# Editing a minibinder against a Deinococcus DUF1795 protein

The target is a DUF1795 domain-containing protein from Deinococcus.

Target sequence: MQFSFRSGTVLAALALTSVASAEYVNAAEKFAVTAPKGWQQVSVPGVVVAFVAPGSTGNFSVNANVVVEKLPAGITVPQYAQAGQAALKRVITDYKLVSSRNVTLGGVAGREQIFSGRQGEFSLYFMQTFALSGGKAYVLTGTTQLKDKATLTPVMAAFVKSFKFKR

Starting binder sequence: MDEEILKRYEEKQEELYKLMKKDPISKKEVLKKLREMDEIAKEAGDKDFGFNGFVRQPITTALLYEQ

Here is the predicted structure of the unmutated complex.
Amino acid sequence: MQFSFRSGTVLAALALTSVASAEYVNAAEKFAVTAPKGWQQVSVPGVVVAFVAPGSTGNFSVNANVVVEKLPAGITVPQYAQAGQAALKRVITDYKLVSSRNVTLGGVAGREQIFSGRQGEFSLYFMQTFALSGGKAYVLTGTTQLKDKATLTPVMAAFVKSFKFKR
Amino acid sequence: MDEEILKRYEEKQEELYKLMKKDPISKKEVLKKLREMDEIAKEAGDKDFGFNGFVRQPITTALLYEQ
Repeated sequence: MQFSFRSGTVLAALALTSVASAEYVNAAEKFAVTAPKGWQQVSVPGVVVAFVAPGSTGNFSVNANVVVEKLPAGITVPQYAQAGQAALKRVITDYKLVSSRNVTLGGVAGREQIFSGRQGEFSLYFMQTFALSGGKAYVLTGTTQLKDKATLTPVMAAFVKSFKFKR
Repeated sequence: MDEEILKRYEEKQEELYKLMKKDPISKKEVLKKLREMDEIAKEAGDKDFGFNGFVRQPITTALLYEQ
């Protein structure tokens, strides 16, 4: 199977368009979010939308993405967070929760969870923000290498702030 | 949801979790597993399968690795 993004984007499109932060609108899942400035939208299985940072070279791509997950009836924010942490320990080597706090996402009460861990050769830093609405979880995640964690914070703050529920 | 279909999906999910713990992670094997899981979900008429939203992101990151 090839993921052949061969240097990423279609070169002709980049040469012909001005680069601006684009709003992504998903009518089916009823949300909108703005791509981090200069980041490129990519299609990846398992997420509703993903964006990769410019200059993502070598073996790692800094990214932000949105997942929407339908929930069983009655799931609470603490229950979802706890289940999420348990599941993350299954897929991330040396998983470590760094912090967890109450926040809002699109005006809805939610939670931010920051954690680190390893995938293959990479030591990574993750910032996830989620809220539950309409029987669904909306999860925004940014990921960078641990050594670059300071650069992710402002990017994710803007990405989370841009998130809106749509009617 | 059909419990038999859910069980098959969860077995593939456990296999995916093991693939994600390897060093190095094989993009080819991860993609193949995701397609298998997508096909099972289609048999159930749906995208409501219980991939936990937190887990989907680390899997997405692995697919963005350059080899």

All structures and effects on binding described here are computed predictions, not laboratory measurements.

## Tyr17Phe + Leu64Pro

Should Tyr17Phe + Leu64Pro be made in the binder, recognition of the target is predicted to continue essentially unaltered. In helix 1, Phe17 rests against target Arg90 and Val91 just as tyrosine does, suggesting that the hydroxyl is dispensable. In helix 3, Pro64 only grazes target Asn59, giving up leucine's contacts with target Val44, Val52, Ser61 and Asn63. The contacts do not explain why this loss is tolerated. The starting design remains the running best.

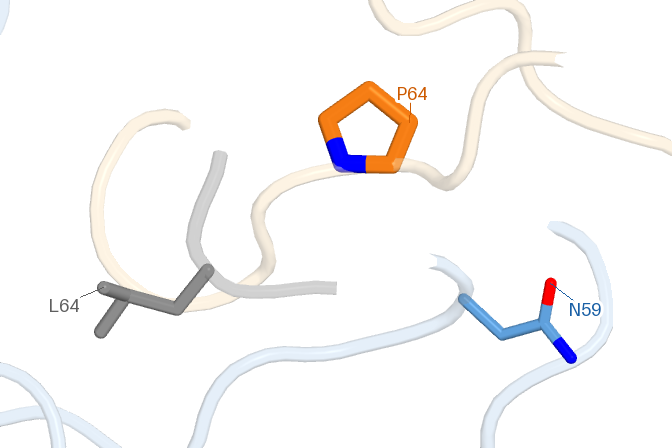
Leu64Pro near target Asn59, with the old binder laid onto the new pose, the old side chain gray, the new one orange and the target's residues blue. Dashes in these pictures mark polar contacts in a single prediction; only those that persist from model to model count as bonds in the text.

## Tyr65Met

With Tyr65Met in place, the target is predicted to be engaged better than by the running best. This loop residue after helix 3 trades packing against target Phe60 for target Gln119 and Phe122, where flexible methionine may fit more easily than a rigid ring. Binder Val55 also gains contact with target Leu88, and binder Gln57 a hydrogen bond to target Asn63. This mutant becomes the running best.

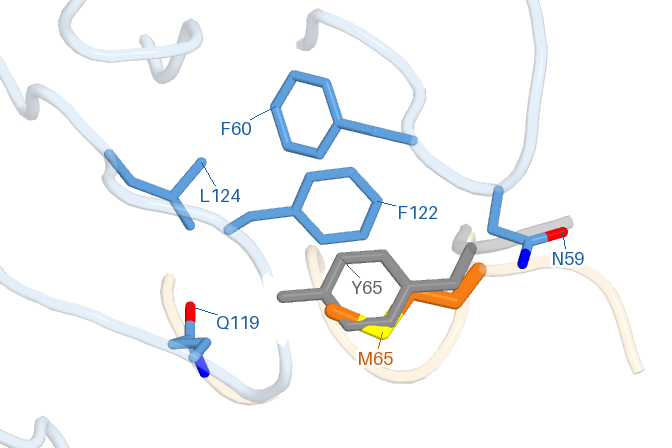
Tyr65Met with target Phe60, Gln119 and Phe122.

## Ile25His

In the Ile25His mutant, predicted recognition of the target is far poorer. The binder's loop isoleucine lies against target Gln119 and Gly120, whereas histidine makes a hydrogen bond to target Glu121. Binder Arg56 also loses its hold on target Gly46 and Val67. The new polar bond seems a poor substitute for snug aliphatic packing, and Ile25 stays.

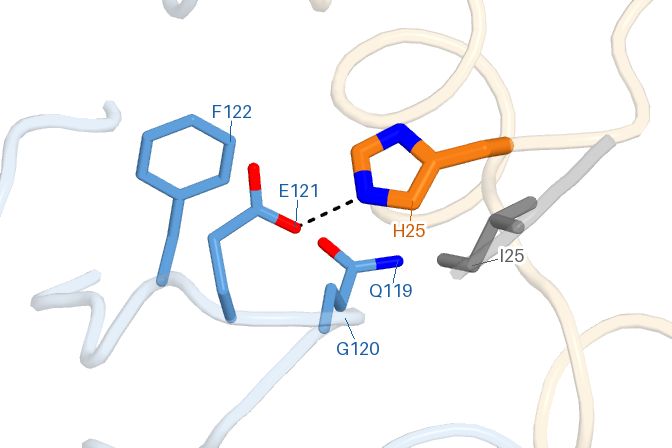
Ile25His beside target Gln119, Gly120 and Glu121.

## Lys21Asn

Lys21Asn, within helix 1 of the binder, has a neutral influence on predicted binding. Lysine stretches along target Arg90 through Thr93 and hydrogen-bonds to the backbone of target Lys89. The shorter asparagine bonds instead to the target's Arg90 backbone and Thr93, which may offset the lost packing. The edit is not kept.

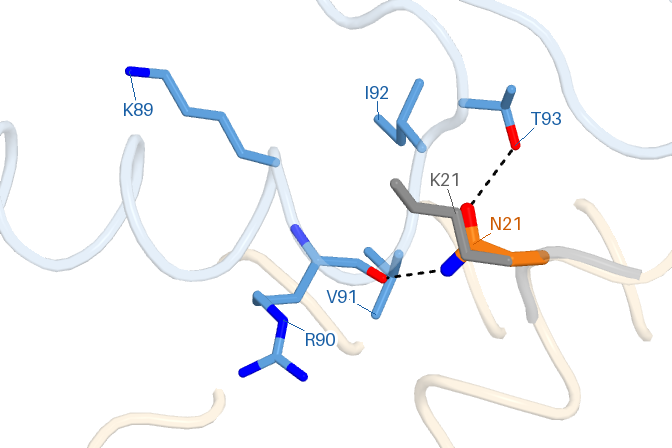
Lys21Asn along target Lys89 through Thr93.

## Gln57Tyr

As for Gln57Tyr, the binder is expected to end up binding worse. From helix 3, glutamine hydrogen-bonds to target Asn63 and Thr143. Tyrosine forfeits both bonds and leans on target Val67, Gln128 and Val139, while binder Arg56 loses contacts next door. The ring is probably too bulky for this polar site, and the edit is dropped.

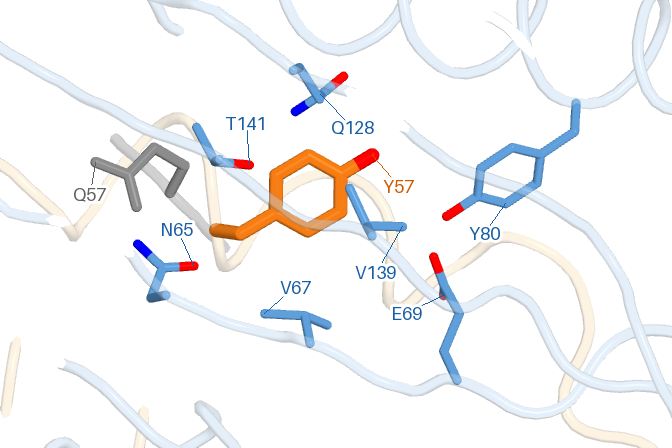
Gln57Tyr among target Val67, Gln128, Val139 and Thr141.

## Phe54Val

Should Phe54Val be made, modelled recognition will stay about the same. This helix 3 position still reaches target Tyr80, Gly84, Leu88 and Phe130 and keeps its backbone hydrogen bond to target Gln128, though target Ala81 and Val139 fall out of reach. A large ring appears unnecessary here. The running best is unchanged.

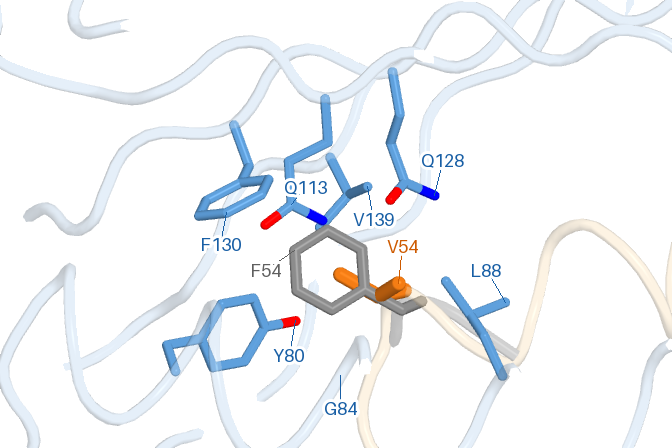
Phe54Val facing target Tyr80, Gly84, Leu88 and Gln128.

## Tyr17Asp + Phe54Met

With Tyr17Asp + Phe54Met in place, predicted engagement of the target is worse than for the running best. The binder shifts: its residue 17 leaves target Arg90 and Val91 for target Gly120, and binder Glu14 loses its salt bridge to target Arg90. Met54 preserves most of phenylalanine's contacts. Replacing a helix 1 ring with a short, charged group is the likelier cause, although the pair does not isolate it. Neither edit is kept.

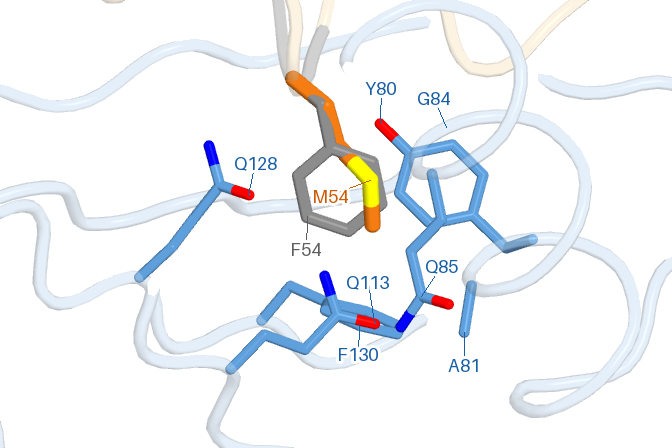
Phe54Met with target Tyr80, Gly84, Gln113, Gln128 and Phe130.

## Asp46Gln

In the Asp46Gln mutant, computed recognition is intact. The binder's loop aspartate forms a salt bridge with target Lys70, while glutamine finds no lasting partner. That bridge apparently contributes little, as is common where water competes for charged groups. The running best keeps Asp46.

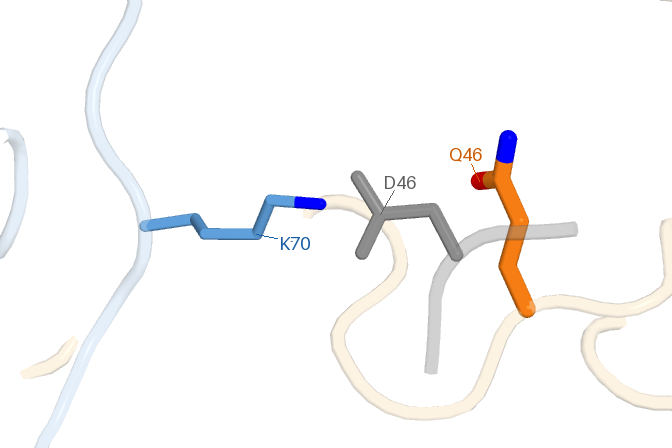
Asp46Gln near target Lys70.

## Asp23Asn + Gln57Ser

Asp23Asn + Gln57Ser within the binding region is predicted to favor binding. In the loop after helix 1, Asn23 exchanges a salt bridge with target Arg118 for a hydrogen bond to the backbone of target Glu121. In helix 3, Ser57 bonds to target Asn65 and Thr141 in place of Asn63 and Thr143. A small hydroxyl plausibly suits these polar strands, but neither edit can be credited alone. Both enter the running best.

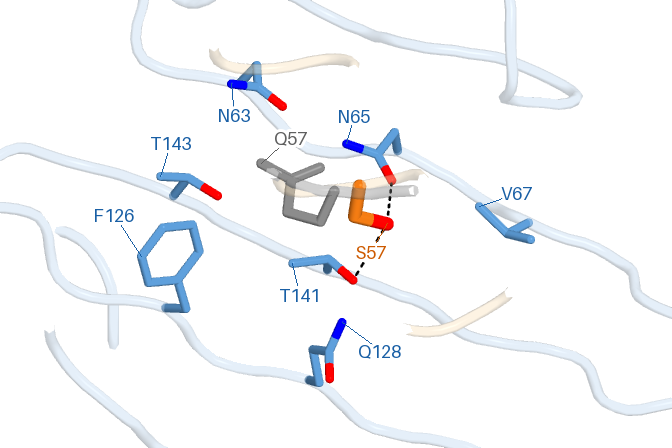
Gln57Ser with target Asn63, Asn65, Thr141 and Thr143.

## Ala62Asn

As for Ala62Asn, the binder ends up with weaker predicted binding. Alanine in helix 3 just brushes target Gln119, and asparagine makes no stable contact, so the contacts explain little. Asparagine's lower tendency to form helices may be responsible. Ala62 stays.

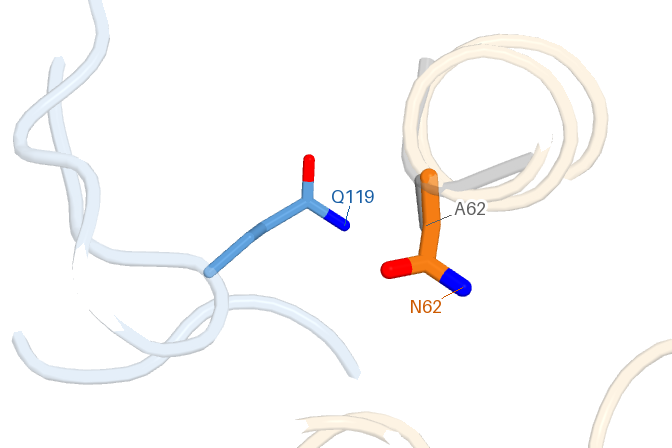
Ala62Asn near target Gln119.

## Ile25Tyr

Should Ile25Tyr be made, recognition is expected to deteriorate sharply. Tyrosine still touches target Gln119 and Gly120, but binder Asn23 loses its bond to target Glu121, and binder Lys21 parts from target Ile92 and Thr93. Together with the histidine result, this suggests that a ring fits poorly in this loop and disturbs its neighbors. The edit is discarded.

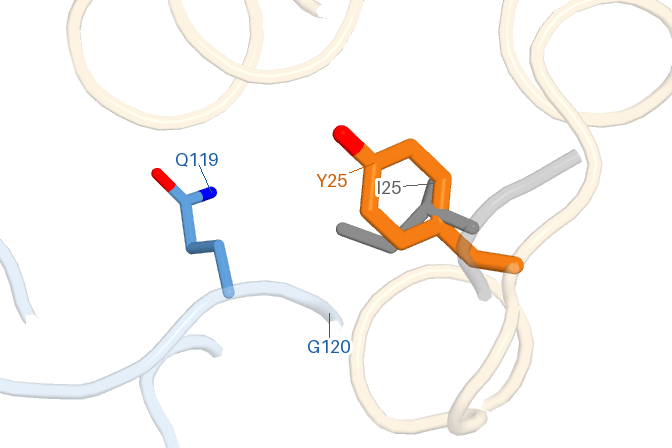
Ile25Tyr against target Gln119 and Gly120.

## Asn23Phe

With Asn23Phe in place, the target is engaged less well in the prediction than by the running best. Phenylalanine lies against target Gly120 and Glu121, but its side chain cannot hydrogen-bond to their backbone. This target loop seems to prefer a polar partner here, so Asn23 is retained.

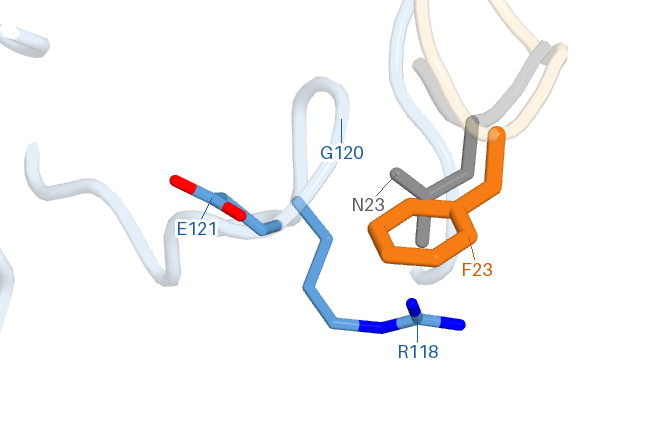
Asn23Phe beside target Arg118, Gly120 and Glu121.

## Thr61Asn

In the Thr61Asn mutant, predicted recognition is better. This helix 3 residue keeps its packing against target Phe60 and Thr143 and its hydrogen bond to target Asn63, and adds a bond to target Gln119. The amide, both donor and acceptor, probably spans the gap better than threonine's hydroxyl. The edit is carried forward.

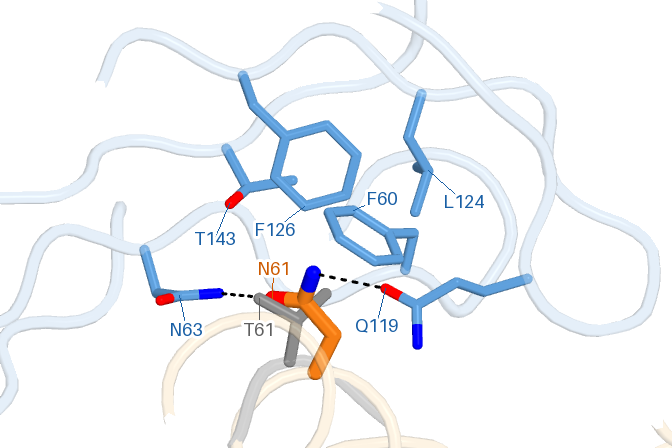
Thr61Asn among target Phe60, Asn63, Gln119 and Thr143.

## Pro58Met

Pro58Met, within helix 3 of the binder, has little influence on modelled binding. Methionine retains proline's contacts with target Leu88, Val91 and Ile92 and the backbone bond to target Gln119, and extends to target Phe115 and Phe126. Binder Val55 meanwhile loses touch with target Leu88, perhaps cancelling the gain. Pro58 stays.

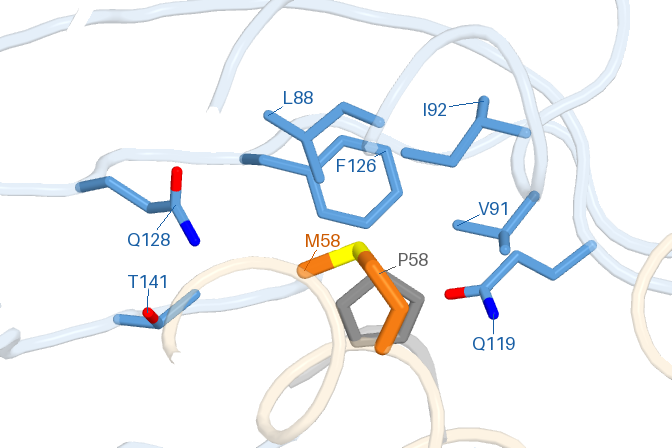
Pro58Met with target Leu88, Val91, Ile92 and Phe126.

## Phe54Met + Pro58Met

As for Phe54Met + Pro58Met, the binder is predicted to bind about as well as before. Met54 adds contacts with target Gln128 and Phe130, and Met58 again reaches target Phe115 and Phe126. This largely hydrophobic region appears to accommodate flexible side chains without rewarding the extra packing. Neither edit is adopted.

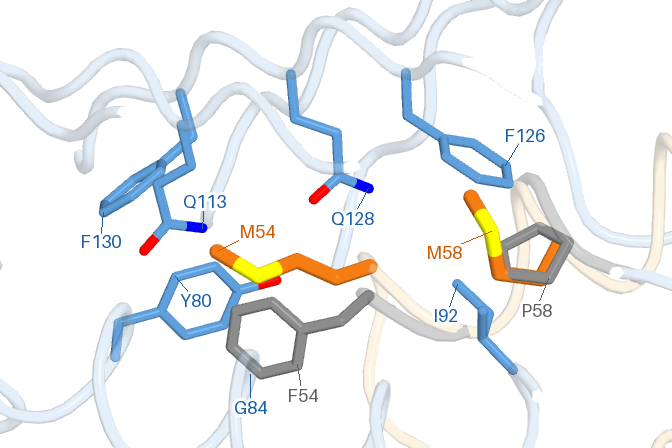
Phe54Met + Pro58Met with target Tyr80, Ile92, Phe126, Gln128 and Phe130.

## Gly53Gln

Should Gly53Gln be made, computed recognition will hold steady. At the start of helix 3, glycine's backbone hydrogen bond to target Glu69 gives way to glutamine packing against target Val67 and Glu69. There seems to be room for a side chain, but the exchange looks even, and Gly53 remains.

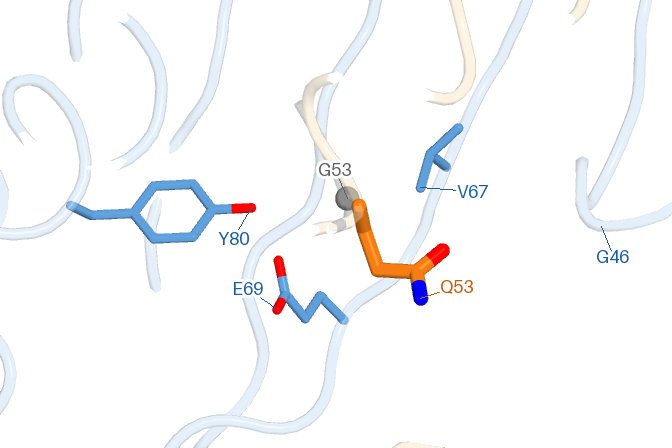
Gly53Gln near target Val67 and Glu69.

## Asn61Leu

With Asn61Leu in place, predicted engagement is far worse than for the running best. Leucine touches target Asn63, Phe126 and Thr143 but loses the hydrogen bonds to target Asn63 and Gln119. The binder shifts, and its Lys21, Asn23 and Ile25 each lose a contact. Since threonine and asparagine both bond to target Asn63, a polar group here probably helps hold the binder in register. Asn61 is kept.

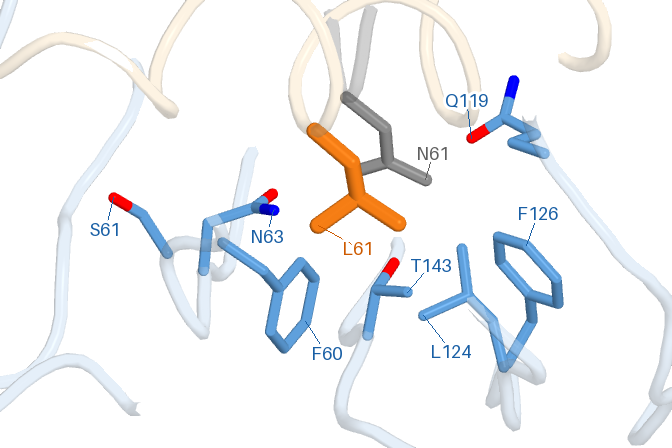
Asn61Leu among target Asn63, Gln119, Phe126 and Thr143.

## Phe54Asn

In the Phe54Asn mutant, modelled recognition is preserved. Asparagine still sits against target Tyr80, Gly84 and Leu88, and hydrogen bonding to target Gln128 may compensate for the missing ring. The running best does not change.

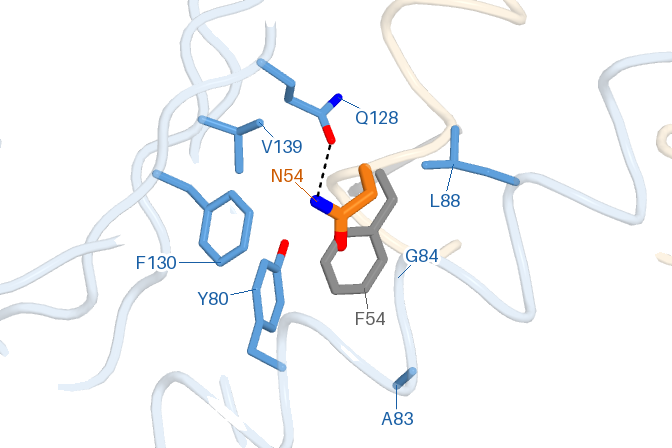
Phe54Asn facing target Tyr80, Gly84, Leu88 and Gln128.

## The best design: Asp23Asn + Gln57Ser + Thr61Asn + Tyr65Met

The overall best design is predicted to bind far better than the start, and its interface is modelled with confidence.

Final binder sequence: MDEEILKRYEEKQEELYKLMKKNPISKKEVLKKLREMDEIAKEAGDKDFGFNGFVRSPITNALLMEQ

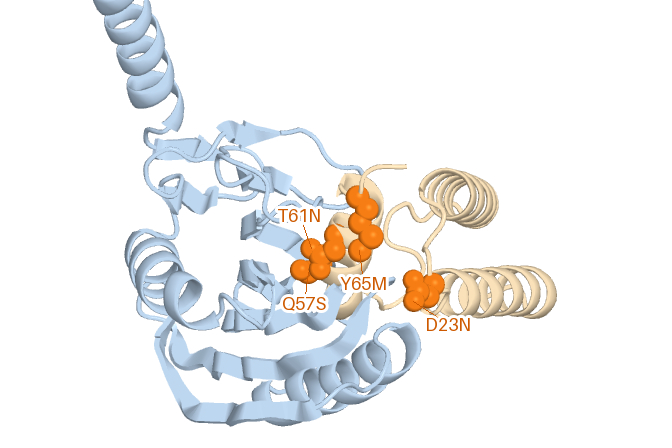
The whole final complex, with the target pale blue, the binder pale orange and the side chains that differ from the start as orange spheres.

## What this target wants from a binder

The predictions favor compact polar side chains where binder helix 3 crosses the target's strands. The clearest case is binder Asn61, which links target Asn63 and Gln119. Binder Ser57 is favored together with the loop residue Asn23, which bonds to the backbone of target Glu121. Nearby, the predictions prefer nonaromatic, hydrophobic packing: binder Ile25 against target Gln119 and Gly120, and binder Met65 against target Gln119 and Phe122.

Binder Glu14, Tyr17, Met20 and Lys21 cover the patch around target Arg90 and Val91, while binder Phe54, Val55 and Pro58 surround target Leu88. Extra packing from binder positions 54 and 58 brings no clear predicted gain, and position 54 accepts aromatic, aliphatic or amide side chains.

In the binder, the predictions argue most strongly against rings at position 25 and leucine at 61. They also disfavor phenylalanine at 23, tyrosine at 57, asparagine at 62 and, less certainly, aspartate at 17.